A minibinder against Uclacyanin-3

A phenylalanine carried on a loop marks this site on the target, the phytocyanin domain of Arabidopsis thaliana Uclacyanin-3. The starting design, a helical minibinder of 86 residues, met it with its second and third helices.

Target: ATFKVGDISGWTSNLDYTVWLTGKTFRVGDTLEFVYGLSHSVSVVDKAGYDNCDSSGATQNFADGDTKIDLTTVGTMHFLCPTFGHCKNGMKLAVPVLA

Starting design: MTILEAAKIFMENMKKLQEKTAREVRAAKSRREKRRLIAKFRQTATKRMQDFMEKHKNASKKDLDFVENAFDAAHEAHLDTLTSLV

The predicted pose of the binder on its target:
């Protein structure tokens, strides 16, 4: 399935993504879609980057405004917006992926 | 020099960078180039603000919070202006 991150609100600095995650199950083969304006981007980071809001070690970076990321591996994937202040204000997401 | 005095000068320089970027965005020939310029500004500004906060990390929590909030507000205003040109 394809999950639009944040539903109608999209990828923004004003949303609590722990609330959005509630009641959802993500499996290998699902897709996440991030829809956002020009103030934002998507960085795929490890747990340390996620915890510290540090995108310097990001494995993937996207800024196209409509980013689709396939979930291909069991485990937790971590995402953040690297724009100053955004991640520390909650613009980050930890997605557990099941088989 | 206090962190507040340093932050004032820093923010003046960031406003100059934003104004330069705005001129470049207006002159750019394509939406793709305009977007690239805004992303470059966002990345540069974020790095400089992070470096500023690290450099002054021994200031009081009250002053650090004030400066960080001022940086947040100014950066959002700068981005609002730049994205309006696209």
């Amino acid at each position: 399935a394809t999950f639009k991150v944040g539903d109608i609100s999209g990828w923004t600095s004003n949303l609590d993504y722990t609330v959005w995650l509630t009641g959802k199950t993500f499996r290998v083969g699902d897709t996440l879609e991030f829809v956002y304006g020009l103030s934002h981007s998507v960085s795929v980071v490890d747990k340390a980057g996620y915890d510290n809001c540090d995108s310097s070690g990001a494995t993937q970076n996207f800024a196209d405004g409509d980013t689709k990321i396939d979930l291909t591996t069991v485990g937790t994937m971590h995402f953040l917006c690297p724009t100053f202040g955004h991640c520390k204000n909650g613009m980050k997401l930890a997605v557990p992926v099941l088989a | 020099m206090t962190i507040l005095e340093a932050a004032k000068i820093f923010m003046e320089n960031m406003k100059k960078l934003q104004e330069k970027t705005a001129r470049e965005v207006r002159a750019a020939k394509s939406r793709r180039e305009k977007r690239r310029l805004i992303a470059k500004f966002r990345q540069t500004a974020t790095k400089r603000m992070q470096d500023f906060m690290e450099k002054h990390k021994n200031a009081s929590k009250k002053d650090l919070d004030f400066v960080e909030n001022a940086f947040d507000a100014a950066h959002e205003a700068h981005l609002d202006t730049l994205t309006s040109l696209v």

Nothing here was measured: the structures and the effect of each swap were computed predictions. Each mutant was built on the best design so far, the working design, and compared with it. Swapped residues are always the binder's.

The first mutant put valine in place of Phe71, leucine in place of Asp72 and valine in place of Thr83. Phe71 and Asp72 had rested against target Phe84, Asp72 also pairing with target Lys88, while the threonine touched target Leu38. The swaps seemed to hurt predicted binding. No reliable pose emerged to show which was responsible.

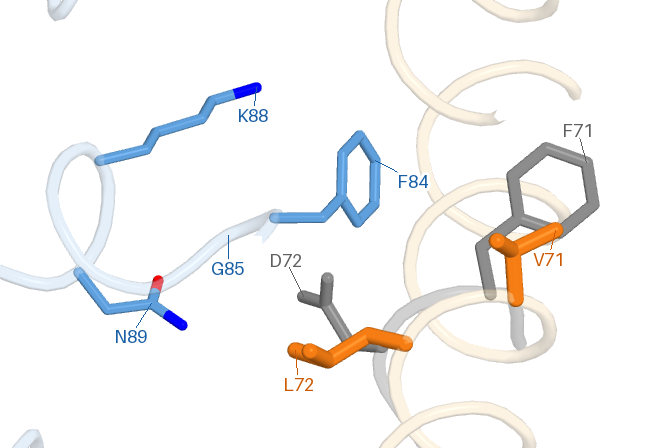
Leucine in place of Asp72 and valine in place of Phe71, old side chains gray and new orange, with target residues including Phe84 and Lys88 in blue. The close-ups each come from a single predicted structure, whose polar contacts are dashed; the text follows the consensus of the predictions, so the two can differ.

Next came asparagine in place of both Arg42 and Gln50. The arginine had touched target Ser39 and hydrogen-bonded to the target's Leu38 backbone and Thr83; the glutamine lay against target Phe84. The prediction was strongly favorable, and this became the working design. Asn42 bonded to the target's Ser39 backbone and Thr83, while Asn50 stayed on target Phe84, joined by binder Met53. Shorter side chains may have let the helix settle closer, though neither swap was tested alone.

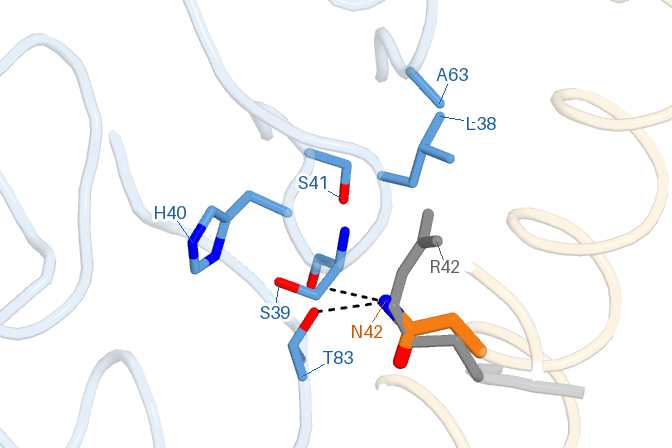
Asparagine in place of Arg42, with target Leu38, Ser39 and Thr83.

Phenylalanine went in place of Ala39, which grazed target Ala63, and lysine in place of His75, which grazed target Thr83 and Phe84. Binding was expected to be badly compromised. The binder could not be placed confidently, so crowding by the ring was only a guess.

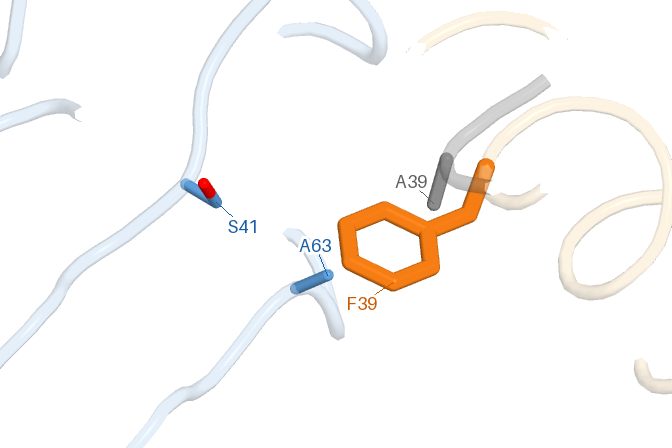
Phenylalanine in place of Ala39, with target Ser41 and Ala63.

Tyrosine in place of Met53 changed a neighbor of target Phe84. The modelled complex seemed far more loosely bound. The tyrosine found no lasting contact, suggesting that a rigid ring could not fit where flexible methionine had.

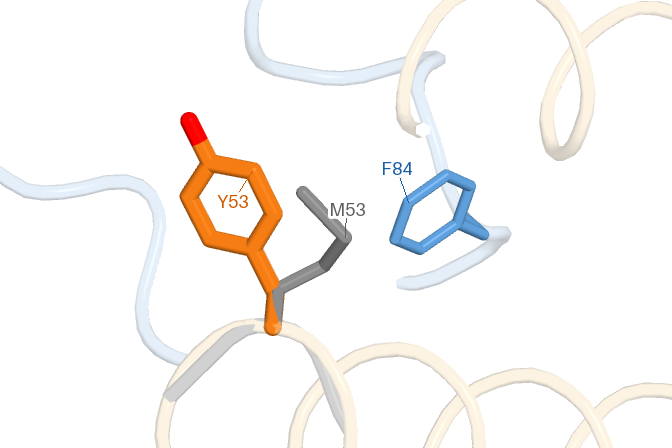
Tyrosine in place of Met53, with target Phe84.

Another mutant combined valine in place of Phe71, glutamine in place of Leu79 and leucine in place of Val86, residues that had touched target Phe84, Ser39 and Leu38 respectively. This pushed predicted binding sharply downward, leaving no trustworthy pose to explain why.

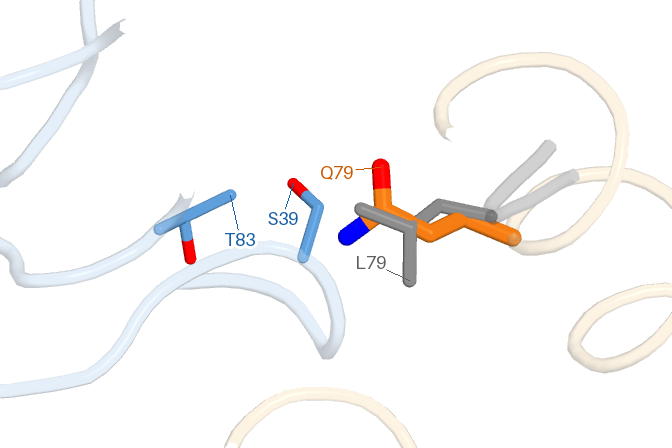
Glutamine in place of Leu79, with target Ser39 and Thr83.

Valine went in place of Ile38, which skimmed target Leu38, and methionine in place of Leu79, which leaned on target Ser39. In the prediction, the pair seemed binding-neutral. Val38 settled onto target Leu38 while Met79 made only glancing contact, so a gain and a loss may have cancelled.

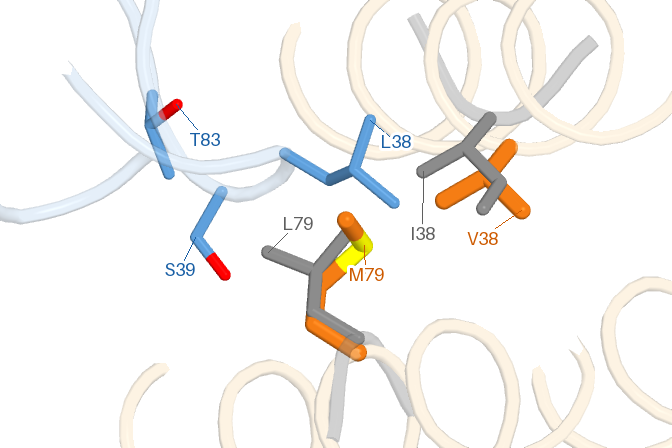
Methionine in place of Leu79 and valine in place of Ile38, with target Leu38 and Ser39.

Glutamine in place of Leu79, beside target Ser39, was then tried alone. The computed effect was strongly unfavorable. Glutamine hydrogen-bonded to that serine's backbone, but binder Asn42 lost its own bond there. A polar group must shed water to enter an interface, and merely trading bonds probably did not repay that cost.

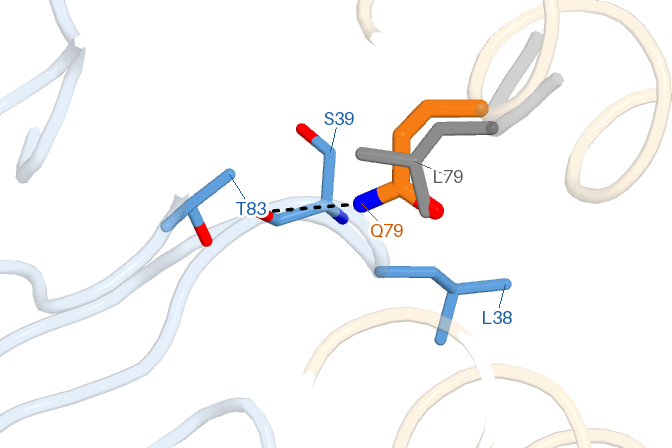
Glutamine in place of Leu79, with target Leu38, Ser39 and Thr83.

Tryptophan in place of Ile38 came with histidine in place of Asn42 and valine in place of Asp72. Asn42 had bridged target Ser39 and Thr83; Ile38 brushed target Leu38, and Asp72 by now only brushed target Phe84 and Asn89. Binding was predicted to suffer severely. The pose was uncertain, though disturbing the asparagine bridge was a plausible cause.

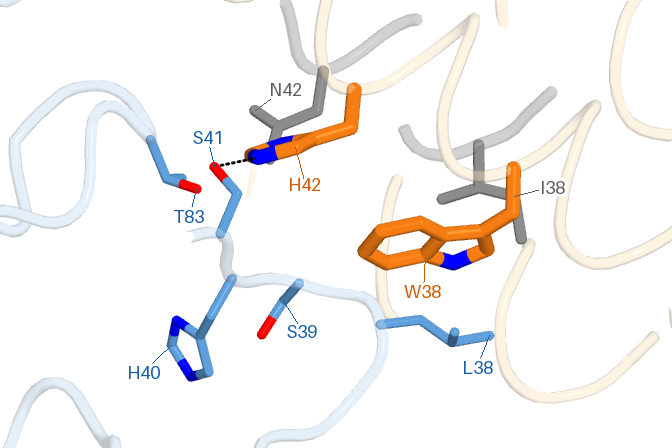
Histidine in place of Asn42 and tryptophan in place of Ile38, with target Leu38, Ser39 and Thr83.

Histidine went in place of Arg35, which lay across target Leu38 and Asp64, and tyrosine in place of Glu76, which just reached target His86. The predicted complex seemed more loosely bound. His35 kept only the leucine contact, Tyr76 found no steady partner, and binder Val86 left target Leu38. Any of these might have contributed.

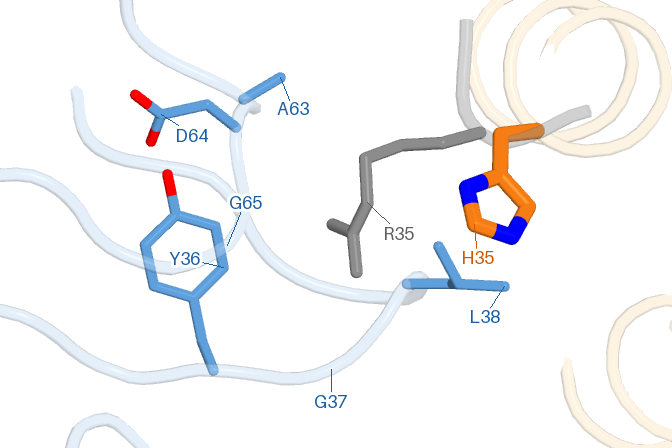
Histidine in place of Arg35, with target Leu38 and Asp64.

The next mutant had tyrosine in place of Ala39, leucine in place of Met49 and serine in place of Leu79, whose target neighbors had been Ala63, Phe84 and Ser39 respectively. Together they drove computed binding far downward. Tyr39 pressed against target Ser41 and Ala63 and Leu49 kept its partner, but Ser79 hardly reached the target and binder Asn42 lost its hydrogen bonds. Perhaps the ring propped the helix away.

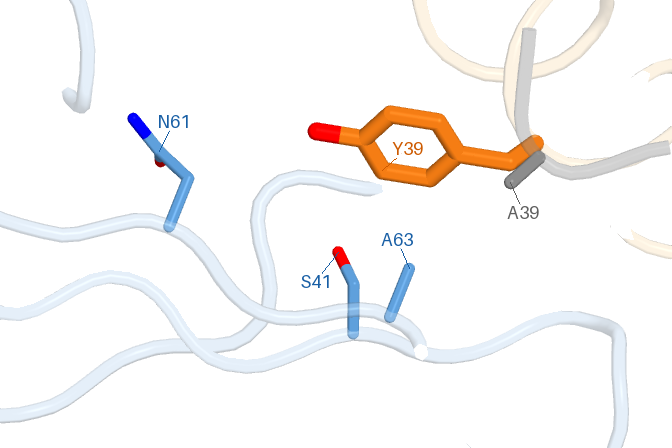
Tyrosine in place of Ala39, with target Ser41, Asn61 and Ala63.

Threonine in place of Asn42 changed only the residue linking target Ser39 and Thr83. It seemed to hurt predicted binding greatly. Threonine still touched target Thr83 but made neither hydrogen bond, probably because its short side chain could not span the loops as an amide could.

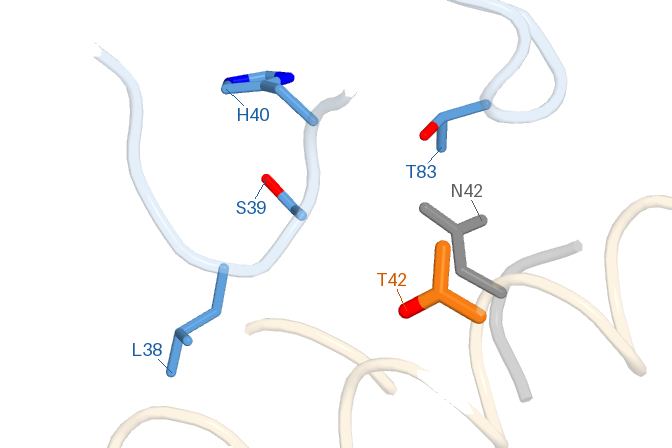
Threonine in place of Asn42, with target Ser39 and Thr83.

Asparagine went in place of both Arg35 and binder Thr83, each resting on target Leu38, with threonine in place of Glu76, at the edge of target His86. The prediction was heavily unfavorable. Both asparagines kept the leucine contact and Asn83 bonded to target Ser39, but binder Val86 again lost its hold. Small polar groups may have been poor cover for a leucine.

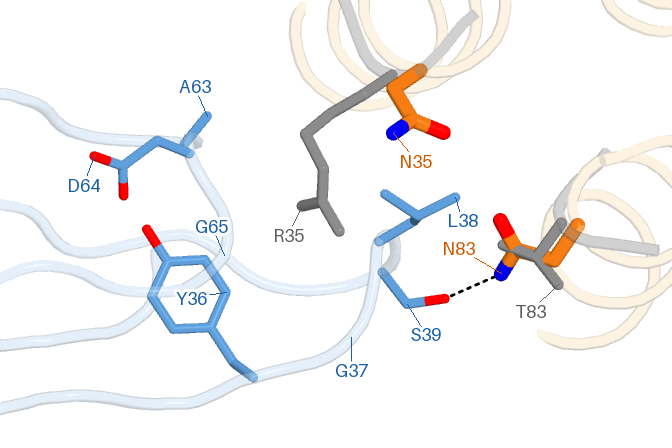
Asparagine in place of binder Arg35 and Thr83, with target Leu38, Ser39 and Asp64.

Glutamate in place of Lys8 and isoleucine in place of Met14, both outside the interface on the first helix, accompanied methionine in place of Leu79, next to target Ser39. Binding was expected to be essentially untouched. The first helix stayed clear and Met79 kept the serine contact, apparently a fair substitute for leucine.

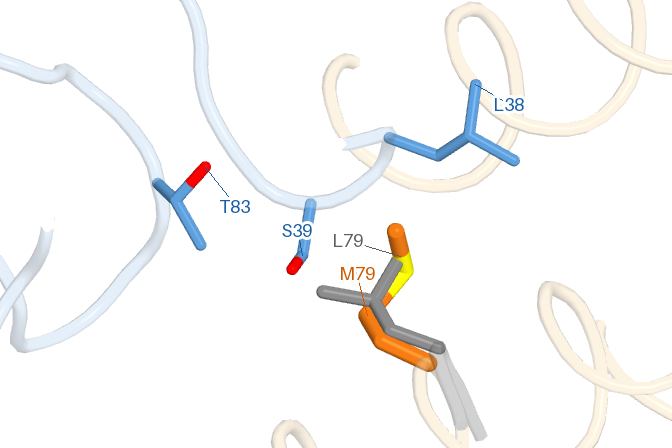
Methionine in place of Leu79, with target Leu38, Ser39 and Thr83.

Isoleucine in place of Asp72 and tyrosine in place of His78 were also combined with methionine in place of Leu79. Asp72 had skimmed target Phe84 and Asn89, His78 had no steady partner, and Leu79 met target Ser39. The modelled complex seemed looser. Ile72 lay against target Phe84 and Gly85, Met79 kept its contact and Tyr76 made none, so the new side chains offered no clear explanation.

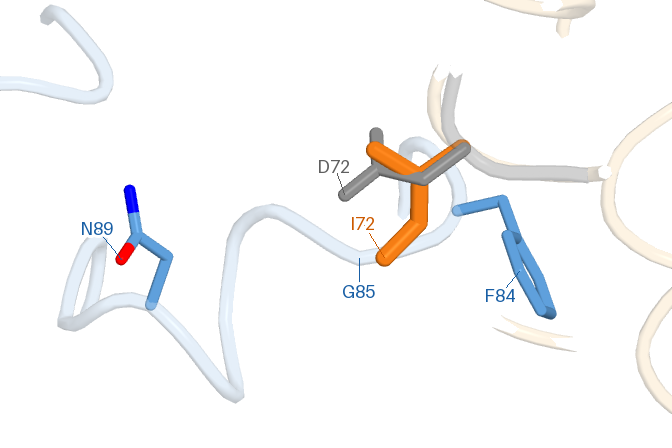
Isoleucine in place of Asp72, with target Phe84, Gly85 and Asn89.

Tyrosine went in place of Ile38, near target Leu38, and valine in place of Glu68, which flanked target Phe84 and formed a salt bridge with target Lys88. This pushed predicted binding downward. Tyr38 reached target Leu38 and Ser39, but binder Leu79 and Thr83 lost their contacts there, and the salt bridge disappeared. Either crowding or the missing charge could have mattered.

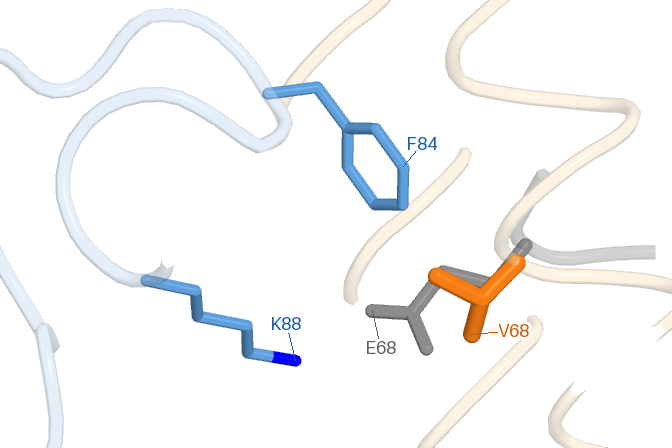
Valine in place of Glu68, with target Phe84 and Lys88.

Valine in place of both Ile38 and Asp72 came with methionine in place of Leu79. The old residues had, respectively, grazed target Leu38, grazed target Phe84 and Asn89, and rested on target Ser39. The combination seemed to help predicted binding and became the working design. Val38, Val72 and Met79 sat against target Leu38, Phe84 and Ser39, in that order. Since the other two swaps had been neutral together, Val72 probably made the difference, setting a compact nonpolar group beside the ring. Its earlier appearance had been confounded by the swaps at 38 and 42.

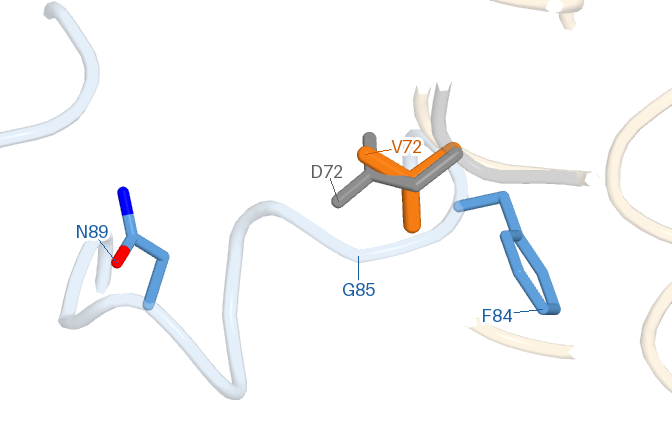
Valine in place of Asp72, with target Phe84, Gly85 and Asn89.

On that background, isoleucine went in place of Ala39, which scarcely reached target Ala63. The computed effect was favorable, and the swap was kept. Ile39 met target Leu38, suggesting that a medium aliphatic side chain filled space here without the bulk of the rings tried earlier.

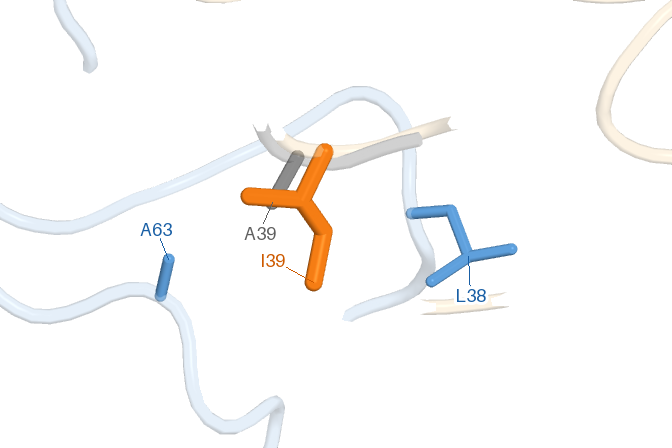
Isoleucine in place of Ala39, with target Leu38 and Ala63.

That mutant was the best overall, carrying Val38, Ile39, Asn42, Asn50, Val72 and Met79. Its interface was confidently modelled, and it was predicted to bind far better than the start.

Final design: MTILEAAKIFMENMKKLQEKTAREVRAAKSRREKRRLVIKFNQTATKRMNDFMEKHKNASKKDLDFVENAFVAAHEAHMDTLTSLV

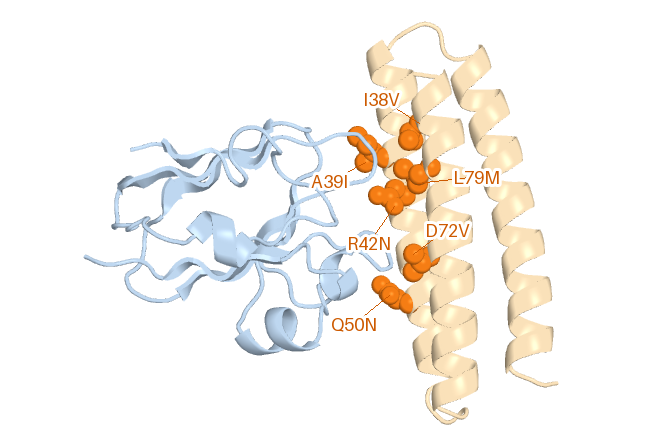
The final complex, target pale blue and binder pale orange, with side chains that differ from the start as orange spheres.

The predictions favored a binder that covered two hydrophobic target residues and hydrogen-bonded to the loops carrying them. Target Phe84 was surrounded by binder Thr46, Met49, Asn50, Met53, Phe71 and Val72, with binder Glu68 alongside, paired with target Lys88. Target Leu38 was covered by binder Arg35 and the aliphatic Val38, Ile39 and Val86. Between these patches, the predictions favored asparagine at binder position 42, bridging target Ser39 and Thr83, and leucine or methionine at 79. The clearest things to avoid in the binder were threonine at 42, tyrosine at 53 and glutamine at 79. Aromatic rings at 38 or 39 and valine at 68 or 71 also fared poorly, though they were only tried alongside other swaps.